The target, a hemerythrin-like domain-containing protein from Gammaproteobacteria incertae sedis: MSALTDELKADHAWVLEKLEEVKRKGIVSEDAVETLMSIKNALIGHLQKEDAKLYPVLNKAAESDNRLKNNLKIFAKDMEQITADAIAFFDRYSTTTSDSAFAEDIGALFSRLKRRISTEEKMLYSEYDKVS

The starting binder, a nanobody: QVQLQESGGGLVQAGGSLRLSCAVSGSIFVFAEMDWYRQAPGKQRELVASLTILGSTNYADSVKGRFTITRDNAKNTVYLQMNSLKPEDTAVYYCHAERLLKGALGGDYDYWGQGTQVTVSS

Folding the sequences together gives this model.
Amino acid sequence: MSALTDELKADHAWVLEKLEEVKRKGIVSEDAVETLMSIKNALIGHLQKEDAKLYPVLNKAAESDNRLKNNLKIFAKDMEQITADAIAFFDRYSTTTSDSAFAEDIGALFSRLKRRISTEEKMLYSEYDKVS
Amino acid sequence: QVQLQESGGGLVQAGGSLRLSCAVSGSIFVFAEMDWYRQAPGKQRELVASLTILGSTNYADSVKGRFTITRDNAKNTVYLQMNSLKPEDTAVYYCHAERLLKGALGGDYDYWGQGTQVTVSS
Repeated sequence: MSALTDELKADHAWVLEKLEEVKRKGIVSEDAVETLMSIKNALIGHLQKEDAKLYPVLNKAAESDNRLKNNLKIFAKDMEQITADAIAFFDRYSTTTSDSAFAEDIGALFSRLKRRISTEEKMLYSEYDKVS
Repeated sequence: QVQLQESGGGLVQAGGSLRLSCAVSGSIFVFAEMDWYRQAPGKQRELVASLTILGSTNYADSVKGRFTITRDNAKNTVYLQMNSLKPEDTAVYYCHAERLLKGALGGDYDYWGQGTQVTVSS
């Protein structure tokens, strides 16, 4: 375990916890909207950390490891779609609403992020810990 | 693949207004910083306006208060509203995107449009 991957896992836990909180409460108050926007900010900051600190190390290791190189490509493509969908979700719900689609939308986002996070921690962060 | 396509350029009288659009194809729009650059004849390309993923804006001093950058995520489009245009604003205007997640792909990190001409007559 490295200090970087410990920090990245803490980001994941915080994001999932706060998404679940807003899912339970709904988006009918300014407080819930503020919580959603803080999740957006934390997610973007987390991704910037990965770009700056995680991926340079993994990309260098992948220069001599084709299995890792292929895995990184798969993870990156999936991350592009998930990130685009997440930001669209946060933009759609940037104000209070009684939109009946909210519960379904946040549930879908939560499930996708949880699956991605599980794979990322088991595979990607473990590869970082091996080579760093 | 990601493509950026500018539109809205043309000939306008000094003091007039134009609105440039940049349509972004592909999935990168919402996780990219969007910028407008311009290049006048015989000059180097210069940053005009930028809009980060979190909504912060920056403007060149020469356009501050006259130009406004905005985005419409539903249309995958960024705009540059140009008011109080001056002859010195005459240039080719380029849309530019710098993506988040650039490290994960090892590929292209930024994208450029082909440009749209803005000509401001006195």

The site is a helical surface that mixes hydrophobic and acidic residues. With each chain numbered sequentially, the binder's CDR1 starts against target Glu80 and Ala84, and its CDR2 against Asn41 and Ile44. CDR3 covers target Leu47, Tyr55, Ala76 and Met79, hydrogen-bonds through its backbone to Asp51 and Asn59, and pairs its own Arg99 with Glu80. Every structure and outcome here is computed by prediction, with nothing measured in the laboratory.

What does Ile53Ala in CDR2 do to the starting design? The variant underperforms in silico. The isoleucine rests against target Ile44, and with alanine the binder has no reliable predicted placement. A methyl group is probably too small to maintain this hydrophobic contact, so the starting design remains the running best.

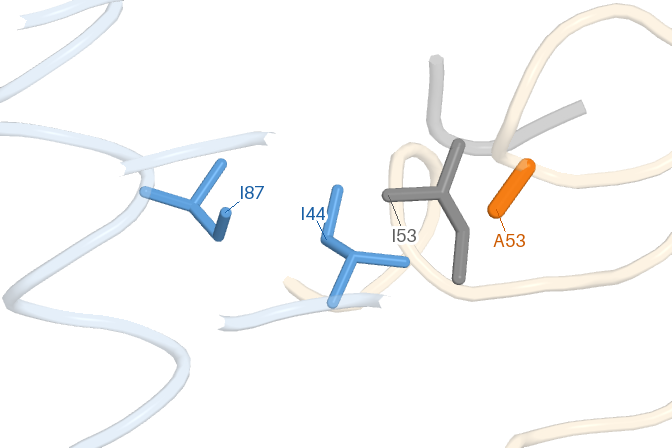
Ile53Ala near target Ile44 and Ile87, with the old side chain gray, the new one orange and target residues blue. Dashes in these pictures mark polar contacts in a single prediction; the description keeps to bonds found in a majority of the models.

How do Phe31Leu in CDR1 and Gly103Arg in CDR3 fare together? Predicted affinity increases, and the pair becomes the running best. Leu31 keeps the phenylalanine's contact with target Glu80 and adds Thr83 and Ala84. Where glycine offered only backbone hydrogen bonds, Arg103 forms salt bridges with target Glu50 and Asp51, hydrogen-bonds to the Leu47 backbone and lies along Tyr55 and Ala76. A positive charge suits this acidic patch, although target Arg116 is close by. This variant alone cannot divide the credit between the changes.

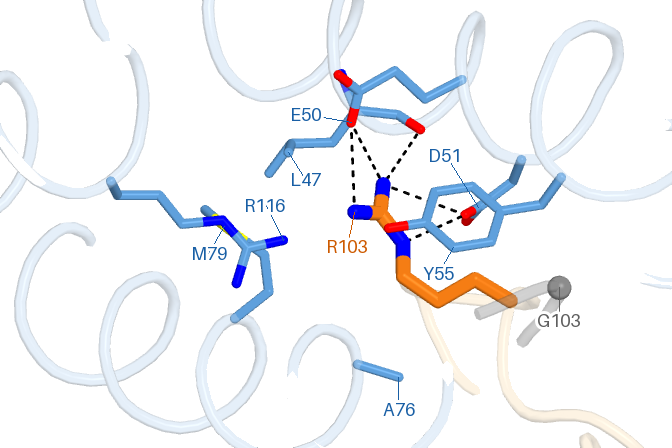
Gly103Arg among target Leu47, Glu50, Asp51, Tyr55, Ala76, Met79 and Arg116.

What follows from Ala104Gly in CDR3? Predicted affinity is essentially unchanged, and alanine stays. It only grazes target Ala76, and glycine only grazes Asn59, so the methyl group seems to contribute little.

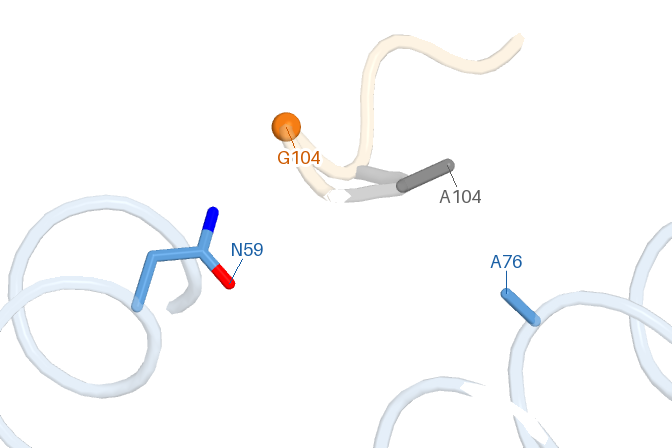
Ala104Gly beside target Asn59 and Ala76.

And Leu54Gly in CDR2? The variant performs about as well as the running best in silico and is not kept. Leucine lies against target Lys40, Asn41 and Ile44, whereas glycine just brushes the first two. Those side-chain contacts apparently carry little weight.

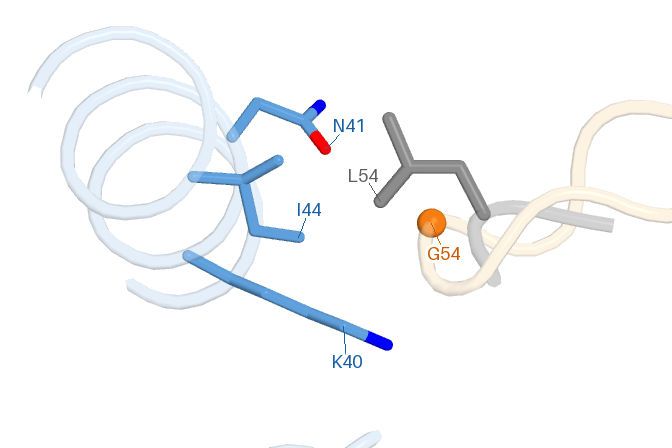
Leu54Gly beside target Lys40, Asn41 and Ile44.

What is the effect of Ala32Tyr in CDR1? The change is computed to be strongly favorable and joins the running best. Neither residue touches the target consistently, so direct contact does not explain the gain. Nearby, binder Ile28 now meets target Ala84 and binder Val30 meets Ile87, while Arg103 loses target Ala76. The tyrosine may support a loop shape that fits the helix more closely.

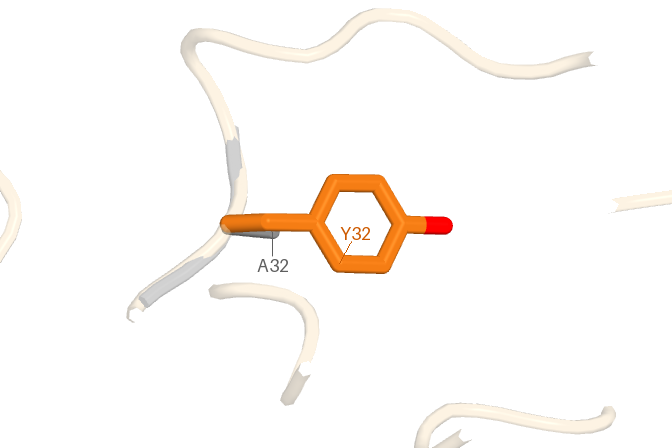
Ala32Tyr, with no target residue close enough to be drawn.

How does Ser56Thr in CDR2 compare? It is neutral in silico, and serine is retained. Neither small hydroxyl side chain makes a lasting contact with the target, which leaves the added methyl group little to do.

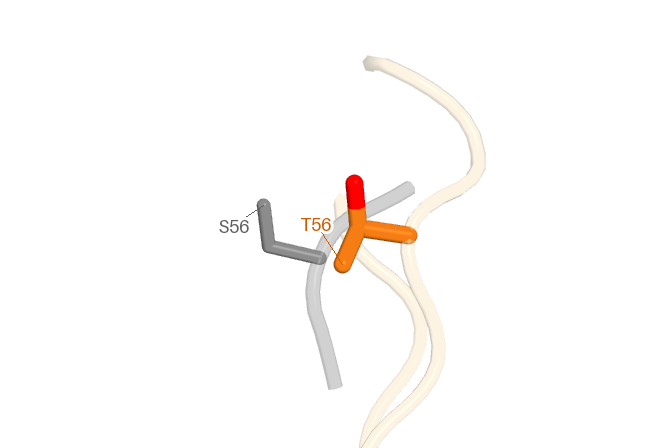
Ser56Thr, with no target residue near enough to show.

What comes of Glu33Asp in CDR1? Predicted affinity holds about level, so the running best stands. Glutamate just reaches target Gln48, while the shorter aspartate has no steady partner. So faint a contact appears dispensable.

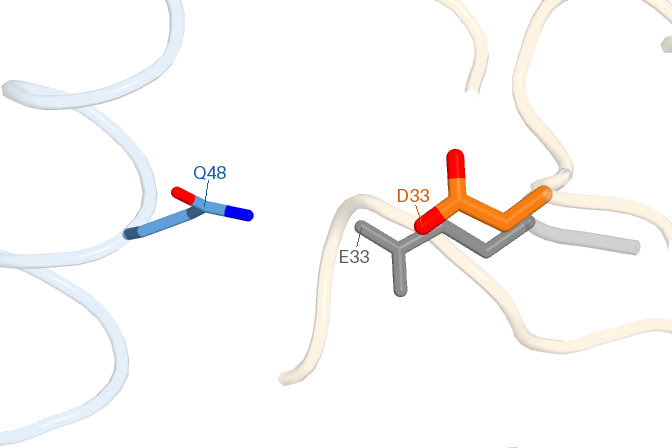
Glu33Asp near target Gln48.

What happens when Arg103Gly restores the original CDR3 residue? Predicted affinity decreases, and arginine stays. In the running best it forms a salt bridge with target Asp51, leans on Asp51 and Pro56, and makes backbone hydrogen bonds to Asp51 and Asn59. Glycine keeps only the bond to Asn59. Binder Leu100 and Leu101 regain contacts with target Leu47 and Asp51, respectively, but these do not appear to compensate. Tested alone, the arginine thus matters, plausibly through both its charge and its length.

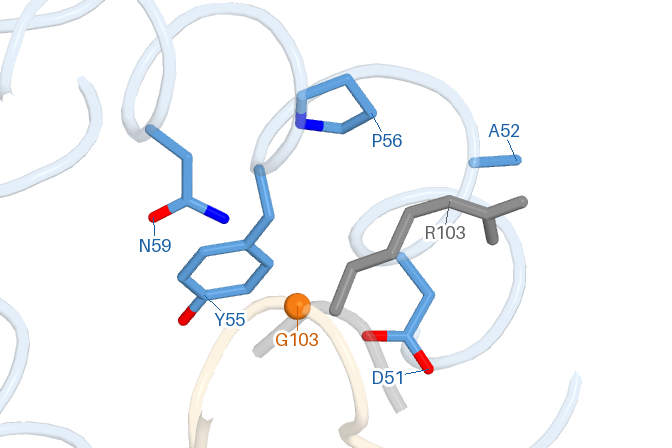
Arg103Gly among target Asp51, Ala52, Tyr55, Pro56 and Asn59.

Where does Leu54Trp in CDR2 lead? The change is computed to be unfavorable and is dropped. Tryptophan keeps target Lys40 and Ile44, trades Asn41 for Ile87 and adds a backbone hydrogen bond to Lys40. Meanwhile binder Ile28 and Leu31 lose target Ala84, and Val30 loses Ile87. Since glycine is tolerated here, the likely problem is a bulky ring displacing CDR1 from its helix.

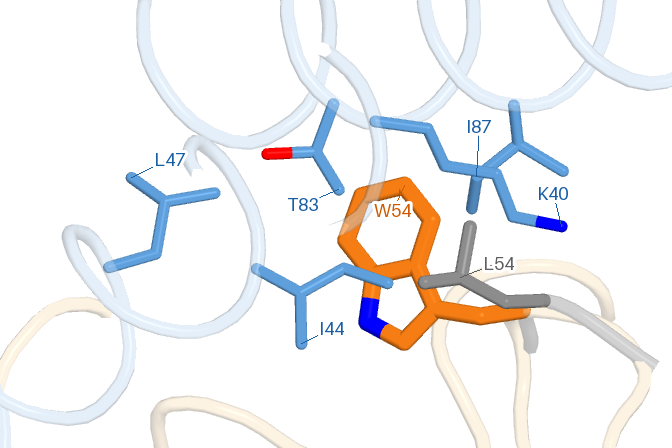
Leu54Trp with target Lys40, Ile44, Leu47, Thr83 and Ile87, the old binder laid onto the new pose.

How does Val30Phe in CDR1 perform? It underperforms in silico, and valine remains. Phenylalanine adds target Ala88 to the valine's contacts with Ala84 and Ile87. In CDR3, Arg103 regains target Ala76 but Leu100 loses Gln48. The large, rigid ring may sit awkwardly on this patch despite touching more of it.

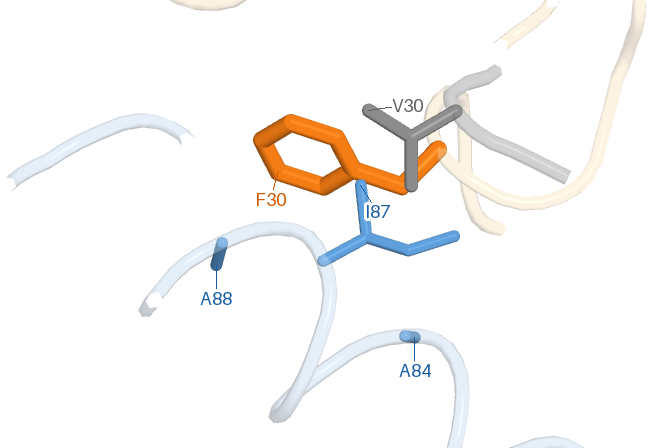
Val30Phe against target Ala84, Ile87 and Ala88.

What about Ile28Lys in CDR1 combined with Leu105Arg in CDR3? Predicted affinity decreases, and neither is carried forward. Lys28 retains the isoleucine's contacts with target Glu80 and Ala84 and adds Gln81, but forms no salt bridge. Leu105, modelled here against target Ala76, Met79 and Glu80, gives way to an arginine that only skims Pro56 and Asn59. Lost hydrophobic contact could explain the result, though either change may be responsible.

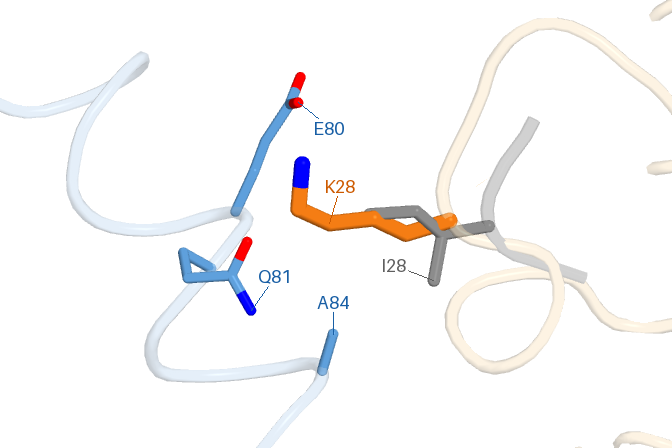
Ile28Lys beside target Glu80, Gln81 and Ala84.

What does Val30Ile do in CDR1? This variant outperforms the running best in silico and replaces it. Isoleucine keeps target Ala84 and Ile87 and extends to Ala88. Elsewhere, binder Ile53 gains a backbone hydrogen bond to target Lys40, and Lys102 and Arg103 settle against Asp51 and Ala76, respectively, while Ile28 loosens from Ala84. Phenylalanine reaches the same three target residues, so the advantage probably lies in shape: isoleucine adds one carbon and preserves valine's branching.

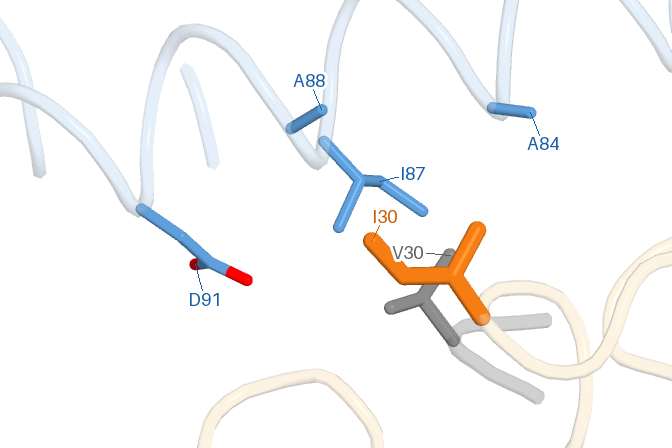
Val30Ile near target Ala84, Ile87, Ala88 and Asp91.

How does the design respond to Ile28Val in CDR1 with Leu100Met in CDR3? Predicted affinity decreases sharply, and both are discarded. Position 28 is peripheral with either residue, at most brushing target Gln81 and Ala84. Leu100 sits against target Gln48, whereas the more flexible methionine only grazes Ile44, Leu47, Asp51 and Thr83. Binder Ile53 also loses its bond to target Lys40. Position 100 is the likelier cause, but it is not tested alone.

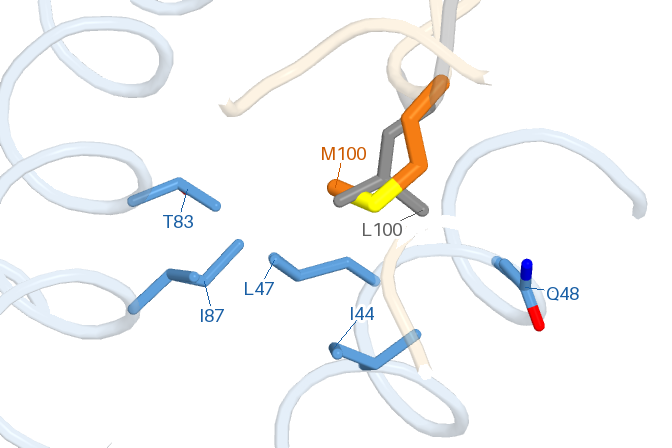
Leu100Met among target Ile44, Leu47, Gln48, Thr83 and Ile87.

What results from Ile53Val in CDR2 with Leu105Pro in CDR3? The pair is computed to make little difference and is not adopted. Valine keeps the contact that Ile53 now makes with target Ile87, though not the backbone bond to Lys40. Proline meets target Asn59 just as leucine does. Unless the two effects cancel, valine seems to provide enough of the hydrophobic bulk that alanine lacks.

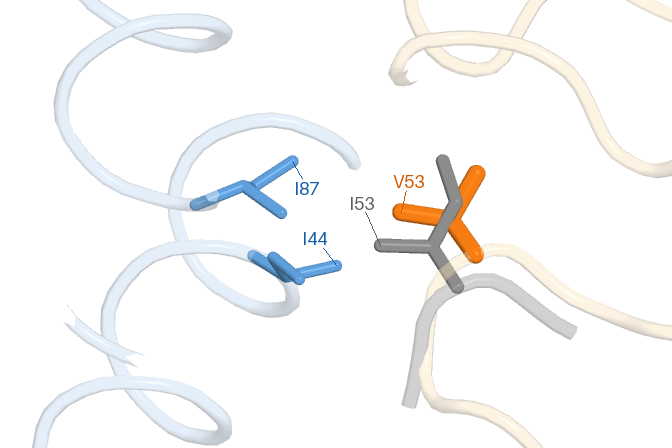
Ile53Val near target Ile44 and Ile87.

What is the outcome of Ala104Leu in CDR3? The change is computed to be unfavorable, so alanine stays. Alanine has no steady contact at this stage, while leucine reaches target Tyr55, Ala76 and Met79 and bonds through its backbone to Asp51. Other contacts appear too, but binder Leu101 loses target Glu80, Lys102 stops leaning on Asp51, and Ile53 loses its bond to Lys40. Accommodating the leucine seems to disturb more useful interactions than it creates.

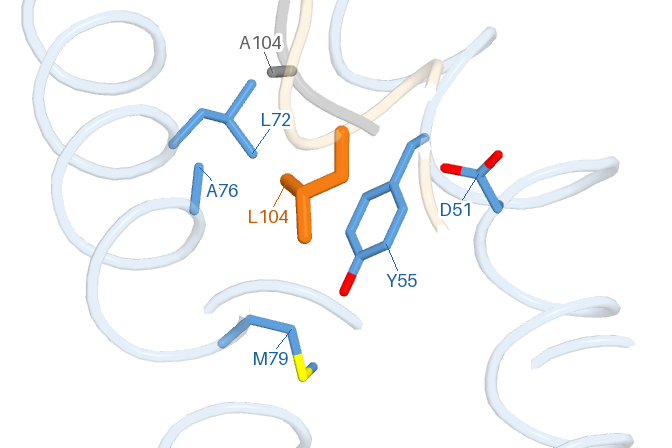
Ala104Leu among target Asp51, Tyr55, Leu72, Ala76 and Met79.

What happens when Leu31Phe restores the original CDR1 residue? The variant underperforms by a wide margin in silico, and leucine is retained. Phenylalanine keeps target Glu80 and Thr83 but loses Ala84, and the binder shifts. Its Ile30 leaves target Ala84 and Ala88, and its Ile53 loses the bond to Lys40, while CDR3 gains backbone bonds to Asp51. Leucine therefore matters in its own right here, probably because the aromatic ring keeps CDR1 from seating closely.

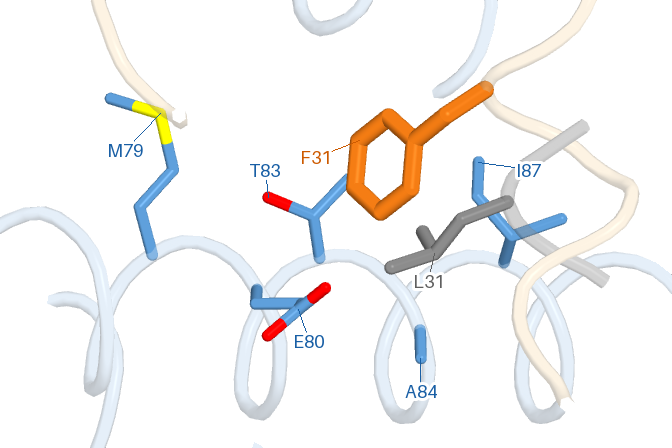
Leu31Phe beside target Met79, Glu80, Thr83, Ala84 and Ile87.

And Leu31Phe together with Leu101Thr in CDR3? Predicted affinity decreases steeply, and the running best stands. Leu31 normally meets target Glu80, Thr83 and Ala84, and Leu101 meets Leu47, Met79 and Glu80, but this variant cannot be placed with confidence. A short, polar threonine would cover that largely hydrophobic patch poorly. Its share of the loss is uncertain, since Leu31Phe is already very costly alone.

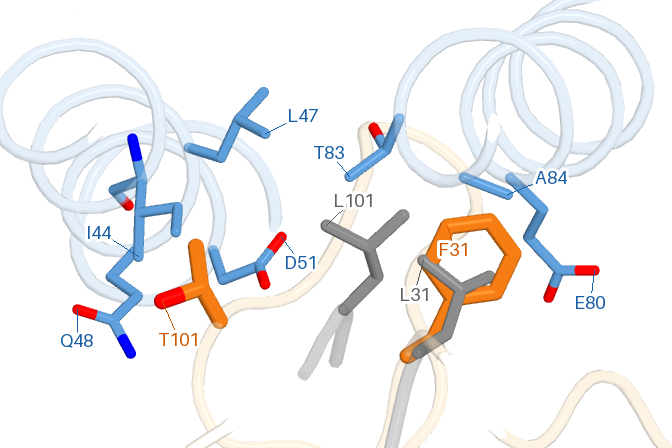
Leu101Thr and Leu31Phe laid onto the earlier design's pose, with target Ile44, Leu47, Gln48, Asp51, Glu80, Thr83 and Ala84.

The best design overall carries Val30Ile, Phe31Leu, Ala32Tyr and Gly103Arg. It far outperforms the start in silico, with a moderately confident predicted interface.

Its sequence: QVQLQESGGGLVQAGGSLRLSCAVSGSIFILYEMDWYRQAPGKQRELVASLTILGSTNYADSVKGRFTITRDNAKNTVYLQMNSLKPEDTAVYYCHAERLLKRALGGDYDYWGQGTQVTVSS

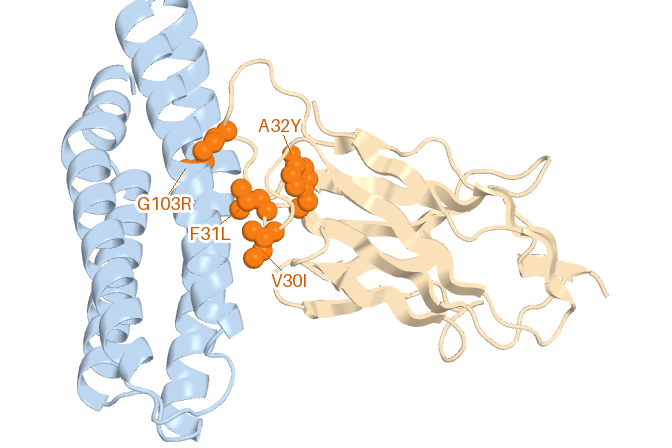
The whole final complex, with the target pale blue, the binder pale orange and side chains that differ from the start as orange spheres.

For this target, the predictions favor medium-sized aliphatic side chains in CDR1: binder Ile30 against target Ala84, Ile87 and Ala88, and Leu31 against Glu80, Thr83 and Ala84. They also favor tyrosine at 32, apparently as indirect support, and a branched hydrophobic residue at 53 beside target Ile87. In CDR3, they favor arginine at 103, facing target Glu50 and Asp51. Binder Arg99 pairs with target Glu80, Leu100 meets Gln48, and Leu101 covers Leu47 and Met79. All three look worth keeping, although none is changed on its own.

Modest changes at binder positions 33 and 56, or glycine at 54 or 104, make little predicted difference. The predictions argue against alanine at 53, glycine at 103, phenylalanine at 30 or 31, tryptophan at 54 and leucine at 104. On this surface, added bulk can win contacts locally while costing the fit of neighboring loops.